# Fitting a minibinder to a DUF2750 protein

A tyrosine sat in a loop of the target, offering an aromatic ring to pack against and a hydroxyl for hydrogen bonding. That target was a DUF2750 domain-containing protein from *Mammaliicoccus*, and its intended partner was a 63-residue minibinder.

Target sequence: MAIQDMSMFKQILAKEKFYVVLIDRKILRDENTDNRLIWSKKEFAESYLKEFNITQYDKIMELDLDRFVTYEMDDILDEEDKFIIEKYENNKGIELEAISFIEEIMSELDDIRIDEFAEDICYESYVYGLTVKGQKQFIIVSEEDASLPNMMTVWSTRKLAEKVQRDDFEEYDIIEVETEVFEEWLEDLKQENIALGINLKSGMIGTITDPKAVLKAMPC

Starting binder: EEIEIDKSKISFKFLVHVFKRLVYYKNGGNLRAVLDAFSDDDDDDDVLRELVSKLKVYTRSFS

The two are predicted to dock like this:
């Protein structure tokens, strides 16, 4: 059975969160394997605590996937760390490489976000970006030594762009382009090795994708 | 054509995350690459400022 077909995977992907138990400010580990225990639902963690008569714990902590990847993973996980997922009652749980598991979820989440962005710009008929005041050209970020690809930042709604503009680009303006025109850009962006940062949120890693992935996903 | 803009008007936090996003993307969605590049660096302002100093922000026309 592929991991993406498992109900716990689908639950974490759909809710974009998972659960741990904290004891002395540390994530509870399985006594046999010393691997961190995680659950897709709070109720499953509660069942584990009851089954093993664990009454001395700080809390069951909900971990938001985007926040975990952006801010917490590098402090908590080493490269070789594993998770035990869904251990409670008669369920023995599944042992997985922790970083690889998160990568798999993020990969599926990126695909969902690409589909949603592509559908939204077709429905709304506009794509939003940021520009220098008084100009009509989209902002692109690049790295001077060309060791990283370029990135154009775009949003499927004005409100999403406004949140980032207020938090990070206060002196810049929001600009829009008709989706039909944006679609014409996608081949040029691909040829010039310009990736798309889609619906990025302030302070979160978010999704960057190939322009052709957006083109393929567009229903219009 | 390309008009370089003053990135000092863009939040430092946003630019730091641009590096993380680009490392992740360049390596095919590889969180290990991000961990390798940014282990224990979250509190080191000098390292982060050096990374951000390499970024260029510009506007581009499309025809």
């Amino acid at each position: 059975m592929a991991i993406q077909d498992m109900s716990m995977f689908k639950q974490i992907l759909a809710k974009e969160k998972f659960y741990v138990v904290l004891i002395d400010r540390k994530i509870l580990r399985d006594e046999n394997t010393d691997n961190r225990l995680i659950w897709s639902k709070k109720e499953f963690a509660e069942s584990y605590l009851k089954e093993f008569n664990i009454t001395q714990y700080d809390k069951i902590m909900e971990l938001d996937l985007d926040r975990f990847v952006t801010y917490e993973m590098d402090d908590i996980l080493d490269e070789e760390d594993k998770f035990i997922i869904e251990k409670y009652e008669n369920n023995k749980g599944i042992e997985l490489e922790a970083i690889s598991f998160i990568e798999e979820i993020m990969s599926e989440l990126d695909d969902i976000r690409i589909d949603e962005f592509a559908e939204d710009i077709c429905y709304e008929s506009y794509v939003y970006g940021l520009t220098v005041k008084g100009q009509k050209q989209f902002i692109i970020v690049s790295e001077e030594d060309a060791s990283l690809p370029n990135m154009m930042t775009v949003w499927s709604t004005r409100k999403l762009a406004e949140k980032v503009q207020r938090d990070d680009f206060e002196e810049y303006d929001i600009i829009e382009v008709e989706t039909e025109v944006f679609e014409e850009w996608l081949e040029d962006l691909k040829q010039e090795n310009i990736a798309l940062g889609i619906n990025l949120k302030s302070g979160m890693i978010g999704t960057i994708t190939d322009p052709k992935a957006v083109l393929k996903a567009m229903p219009c | 054509e390309e008009i370089e803009i003053d990135k000092s008007k863009i939040s430092f936090k946003f630019l730091v995350h641009v590096f993380k996003r680009l490392v992740y993307y360049k390596n095919g969605g590889n969180l290990r690459a991000v961990l390798d590049a940014f282990s224990d660096d979250d509190d080191d302002d000098d390292v982060l400022r050096e990374l951000v100093s390499k970024l260029k922000v510009y506007t581009r026309s499309f025809s």

An early binder loop lay against that tyrosine, the target's Tyr172. The binder's first and second helices covered largely hydrophobic patches, and its second strand paired with the target's backbone around Ile140.

All structures and shifts in binding described here came from computer prediction, with nothing measured at the bench. Each variant was built on and compared with the working design, meaning the best one so far. Changes were always made in the binder.

## 1. Tyr58Met + Thr59Trp

In the second strand, Tyr58 rested on the target's Ile140 and hydrogen-bonded to its Asn150, while Thr59 bonded to the target's Gln135 and Gln137. Computed binding went down. Met58 kept only the backbone pairing, and Trp59 lay against the glutamines without bonding to them. Losing polar contacts may have cost more than the bulky ring repaid.

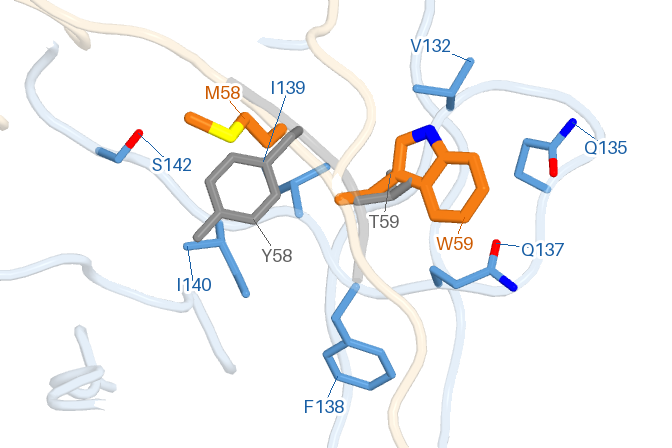
Tyr58Met and Thr59Trp near the target's Gln135, Gln137 and Ile140, with old side chains gray, new ones orange and target residues blue. The close-ups each come from a single predicted structure, whose polar contacts are dashed; the discussion ignores those that don't recur across predictions.

## 2. Arg32Leu + Phe38Ile

Arg32, in the second helix, formed a salt bridge with the target's Glu103 and a hydrogen bond with its Ser100. Loop residue Phe38 grazed the target's Asp74. Computed binding held about steady, and the starting design stayed. Leu32 settled against the target's Glu79 and Ile99, suggesting that the salt bridge was dispensable.

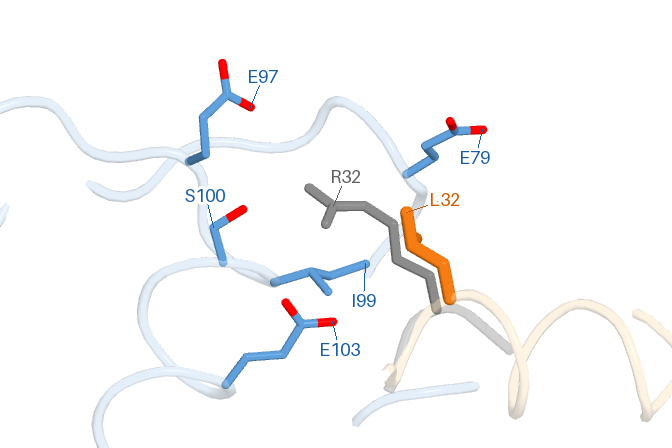
Arg32Leu beside the target's Glu79, Ile99, Ser100 and Glu103.

## 3. Ile5Val + Phe14Tyr

Loop residue Ile5 nestled among the target's Val132, Ile139 and Tyr172, while Phe14, in the first helix, met the target's Val164, Asp168 and Phe169. The pair was expected to hurt. The shorter valine no longer reached Ile139, and the more polar tyrosine lost Val164. Either loss of hydrophobic packing could have been responsible.

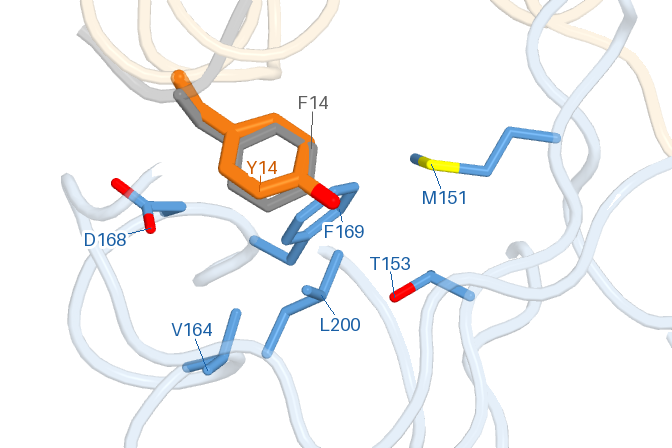
Phe14Tyr among the target's Val164, Asp168 and Phe169.

## 4. Val18Leu + Tyr25Ala

Along the first helix, Val18 touched the target's Val141 and Met151, and Tyr25 spread across the target's Pro149, Ala195, Ile208 and Thr209. Computed binding fell. Leu18 kept the same partners, but Ala25 reached only Ile208, making the missing ring the likelier cause.

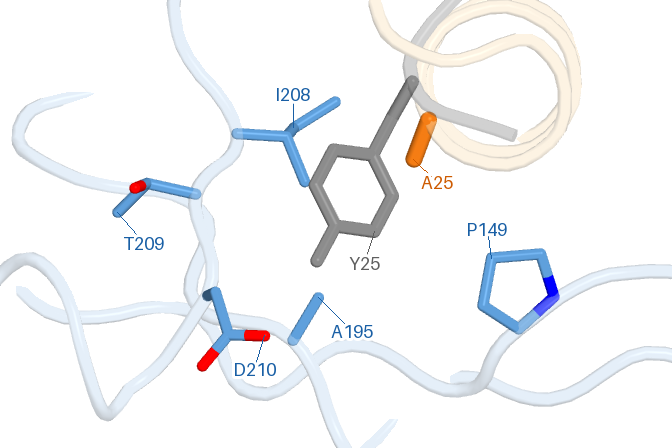
Tyr25Ala facing the target's Pro149, Ala195, Ile208 and Thr209.

## 5. Ile10His + His17Tyr

Loop residue Ile10 leaned on the target's Phe169 and Tyr172. His17, in the first helix, lay against the target's Thr70, Tyr71 and Gly203. This variant sent computed binding sharply down.

His10 kept both aromatic neighbors, and Tyr17 left Tyr71 but gained hydrogen bonds to the target's backbone from Met204 to Gly206. Meanwhile, the binder's Asp6 and Lys9 lost their bonds to the target's Tyr172 and Glu171, respectively. A disturbed loop may have outweighed the new bonds.

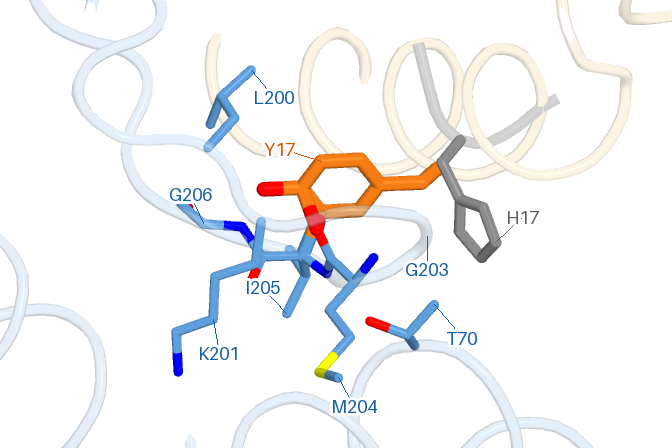
His17Tyr near the target's Thr70, Met204, Ile205 and Gly206.

## 6. Ile10Ala + Arg60Lys

Ile10, resting on the target's Phe169 and Tyr172, was changed alongside strand residue Arg60, which paired with the backbone of the target's Phe138 and formed a salt bridge to its Glu192. The changes were expected to hurt badly. Ala10 lost both rings, while Lys60 kept the salt bridge but not the pairing. Trimming the loop's hydrophobic side chain was a plausible cause, though it was not tested alone.

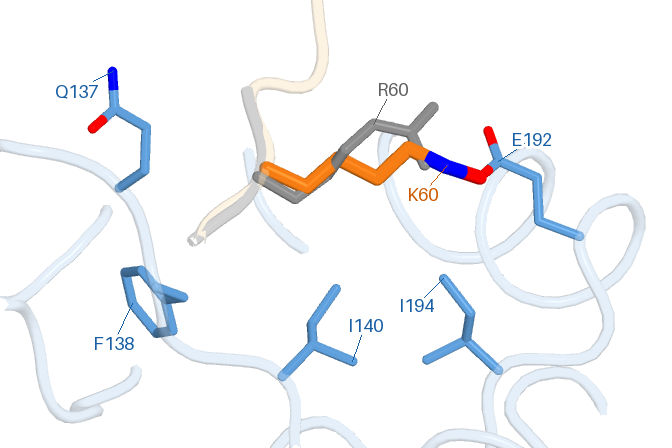
Arg60Lys beside the target's Phe138, Ile140 and Glu192.

## 7. Ser11Asn + Tyr24Asp

Loop residue Ser11 held the target's Asp168 through both backbone and side-chain hydrogen bonds. Tyr24, in the first helix, skimmed the target around Asp110 and Ile205. Computed binding dropped. Asn11 lost the side-chain bond, and Asp24 made no lasting contact. Placing a negative charge near the target's Asp110 may have contributed.

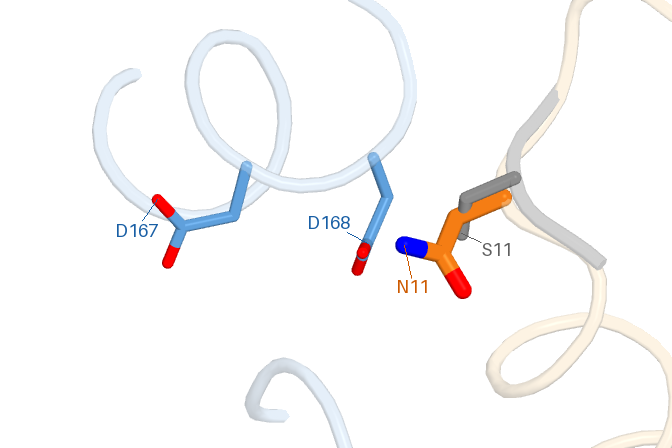
Ser11Asn next to the target's Asp167 and Asp168.

## 8. Ile5Phe + Ser11Ala

Both changes fell in the early loop, where Ile5 fitted against the target's Val132, Ile139 and Tyr172, and Ser11 bonded to the target's Asp168. Computed binding plunged. The binder could not be placed reliably, so no contacts were available to explain why. One possibility was that phenylalanine was too large for the space.

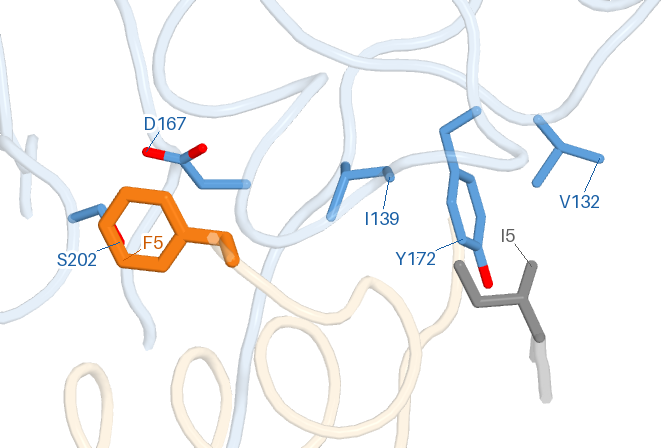
Ile5Phe, laid onto the earlier design's pose, near the target's Val132, Ile139 and Tyr172.

## 9. Glu1Tyr + Ile3His

At the binder's N-terminus, Glu1 brushed the target's Gln137, and Ile3 brushed both that residue and the target's Gln135. The pair was expected to make little difference. Tyr1 found no stable partner and His3 stayed at the fringe of Gln135, as might be expected at the rim of an interface.

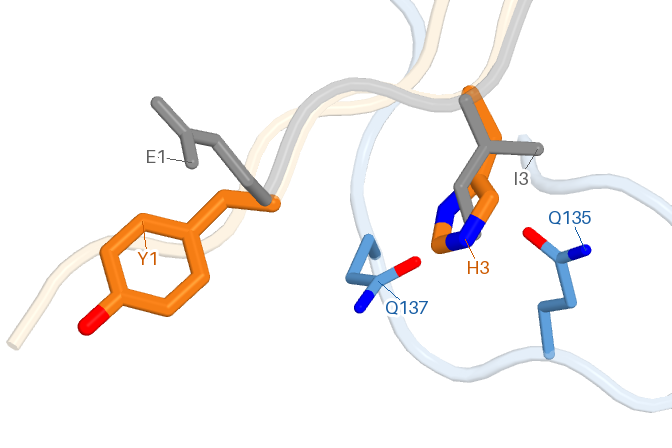
Glu1Tyr and Ile3His by the target's Gln135 and Gln137.

## 10. Arg21Tyr + Lys26Asn

In the first helix, Arg21 lay across the target's Leu200, Ile205 and Ile208 and bonded to the backbone of its Lys201 and Met204. Lys26 bonded to the backbone of the target's Ser147. Computed binding barely moved, leaving the starting design in place.

Tyr21 reproduced arginine's packing and backbone bonds, while Asn26 lost its bond but touched the target's Leu148 and Pro149. Reach and hydrogen bonding seemed to matter more than charge at position 21.

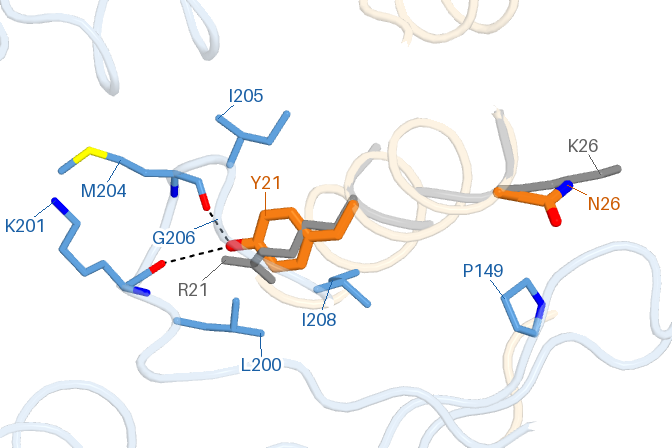
Arg21Tyr and Lys26Asn with the target's Pro149, Leu200, Met204 and Ile208.

## 11. Ile5Leu + Asn30Ser

Ile5 sat among the target's Val132, Ile139 and Tyr172, whereas Asn30, in the loop before the second helix, only just reached the target's Glu103. Computed binding went up, and this variant became the working design.

Both new residues kept the same partners. Elsewhere, the binder's Ile3 and Leu31 gained packing on the target's Gln135 and Val69, respectively, though Ile10 slipped off the target's Tyr172. Leucine's different branching may have seated the loop better, but the contacts gave no clear explanation, and Ser30 could have shared the credit.

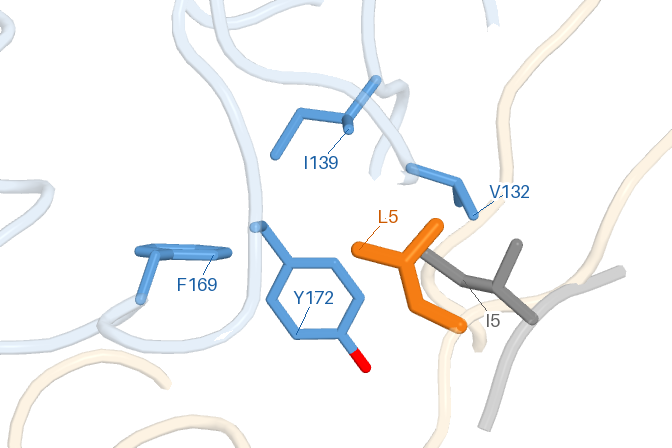
Ile5Leu among the target's Val132, Ile139, Phe169 and Tyr172.

## 12. Tyr25Phe + Lys56Arg

Tyr25 covered the target's Pro149, Ala195, Ile208 and Thr209, and strand residue Lys56 paired with the backbone of the target's Ser142. With computed binding essentially unchanged, neither change was kept. Phe25 covered the same patch and Arg56 preserved the pairing. Set beside the alanine variant, this suggested that the ring at position 25 mattered more than its hydroxyl.

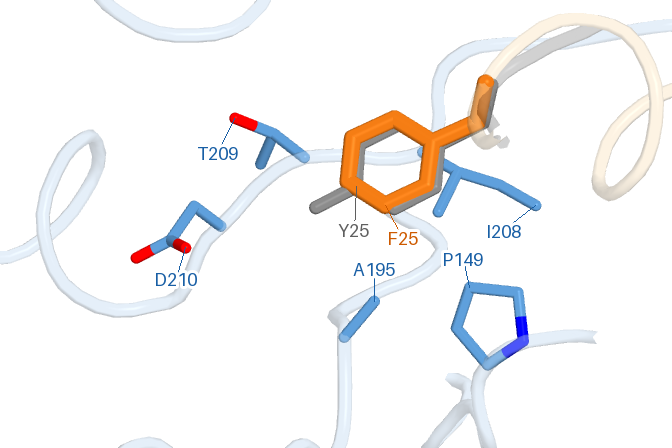
Tyr25Phe over the target's Pro149, Ala195, Ile208 and Thr209.

## 13. His17Asn + Phe62Asp

His17 touched the target's Thr70, Tyr71 and Gly203. Near the binder's C-terminus, Phe62 occupied a hydrophobic target patch that included Ile140, Met152 and Trp185. The pair was expected to help, and both changes joined the working design.

Asn17 hydrogen-bonded to Tyr71 and the backbone of Gly203. Further along the helix, Lys20 gained a bond to the backbone of the target's Thr70, and Tyr24 to the target's Asp110. Asp62 left its patch altogether, and some helix packing was lost too. The compact, polar Asn17 therefore looked the likelier source of the gain, although no variant isolated it.

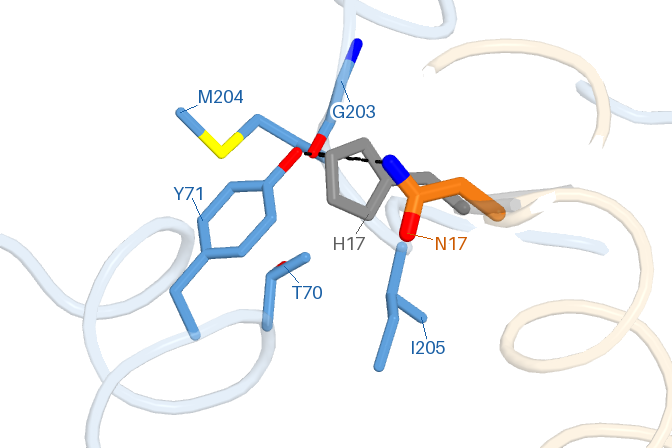
His17Asn beside the target's Thr70, Tyr71 and Gly203.

## 14. Ser11Lys + Lys54Tyr

Ser11 still bonded to the target's Asp168. Lys54, in the third helix, lay against the target's Glu144 and formed a salt bridge with its Asp145. Computed binding went down steeply. Both positions kept their backbone bonds, but Lys11 lost the side-chain bond, and Tyr54 lost the packing and salt bridge. Removing a positive charge from this acidic target loop may have been costly, as may the extra bulk at position 11.

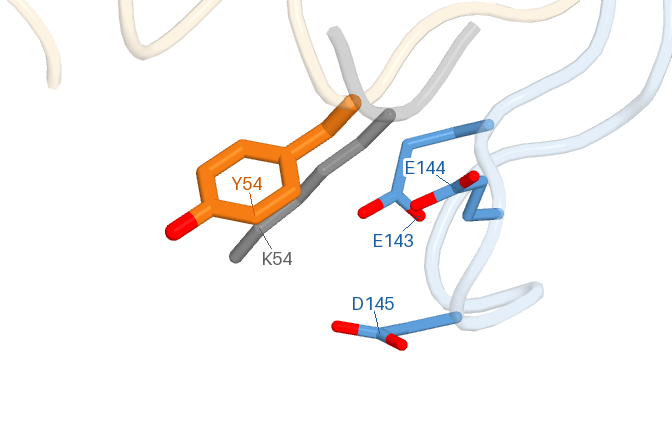
Lys54Tyr against the target's Glu143, Glu144 and Asp145.

## 15. Ser11Gly + Arg32Glu

Ser11, partner of the target's Asp168, was changed together with Arg32, whose side chain now bonded to the target's Ser100 and the backbone of its Glu79. The predicted effect was roughly neutral, so the working design stood.

Gly11 kept only the backbone bond, and Glu32 sat close to the like-charged Glu79. Serine's hydroxyl thus appeared dispensable, so its loss alone probably did not explain the earlier drops involving position 11.

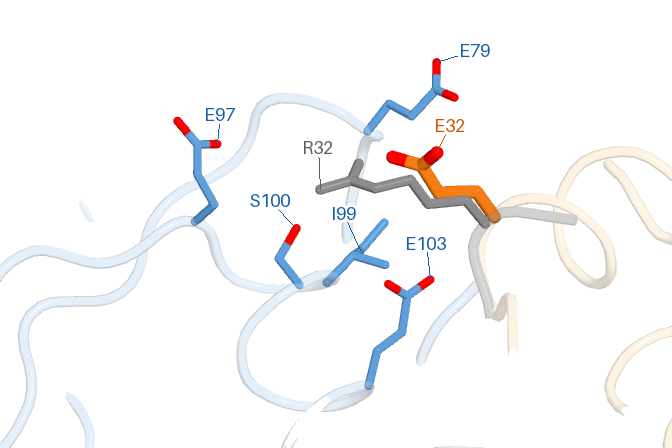
Arg32Glu near the target's Glu79, Ser100 and Glu103.

## 16. Lys56Arg + Ser63Asn

Lys56 met the target's Ser142 through its backbone, while Ser63, at the binder's tip, had no regular partner. Computed binding stayed about level, and the changes were set aside. Arg56 retained the pairing and Asn63 remained free, so neither side chain seemed to contribute much.

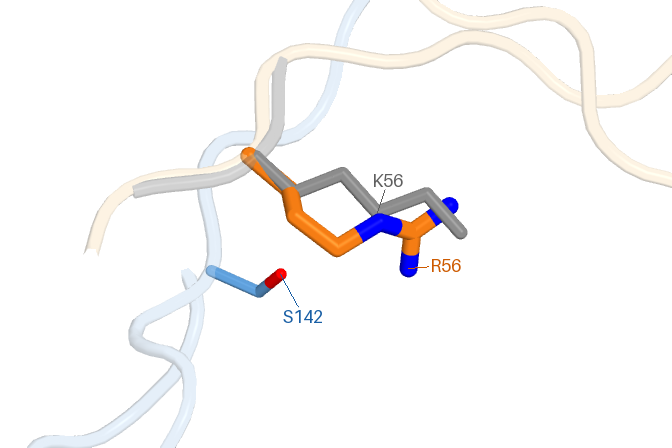
Lys56Arg alongside the target's Ser142.

## What this target wanted from a binder

The best design was variant 13, carrying Ile5Leu + His17Asn + Asn30Ser + Phe62Asp. Its computed binding was far above that of the start, and its interface was predicted with confidence.

Final binder: EEIELDKSKISFKFLVNVFKRLVYYKNGGSLRAVLDAFSDDDDDDDVLRELVSKLKVYTRSDS

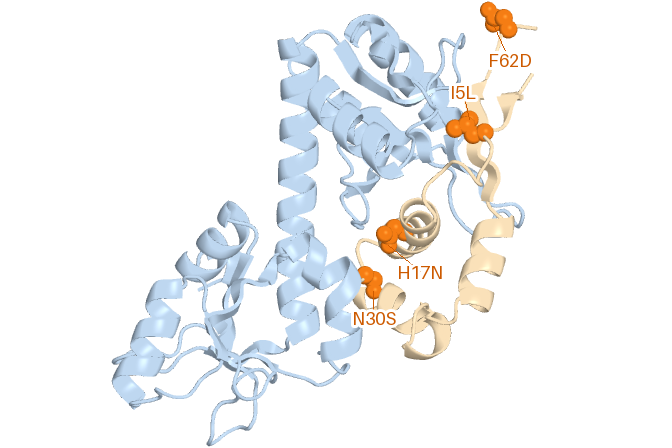
The final complex, with the target pale blue, the binder pale orange and side chains that differ from the start as orange spheres.

Because changes came in pairs, lessons about single positions remained inferences. In the binder's early loop, the predictions favored medium-sized hydrophobic residues, Leu5 and Ile10, against the target patch formed by Val132, Ile139, Phe169 and Tyr172. Along the first helix, they favored phenylalanine at 14, a compact hydrogen-bonding residue at 17, a long side chain able to pack and bond at 21, and an aromatic ring at 25. Further on, they favored keeping Lys54 beside the target's acidic loop and Tyr58 and Thr59 in the paired strand.

Binder positions 1, 3, 32, 38, 56 and 63 tolerated the replacements tried, and position 11 accepted serine or glycine. The predictions ran against variants that shrank or greatly enlarged residue 5, replaced Ile10, put tyrosine at 17, stripped the ring from 25 or removed the positive charge at 54.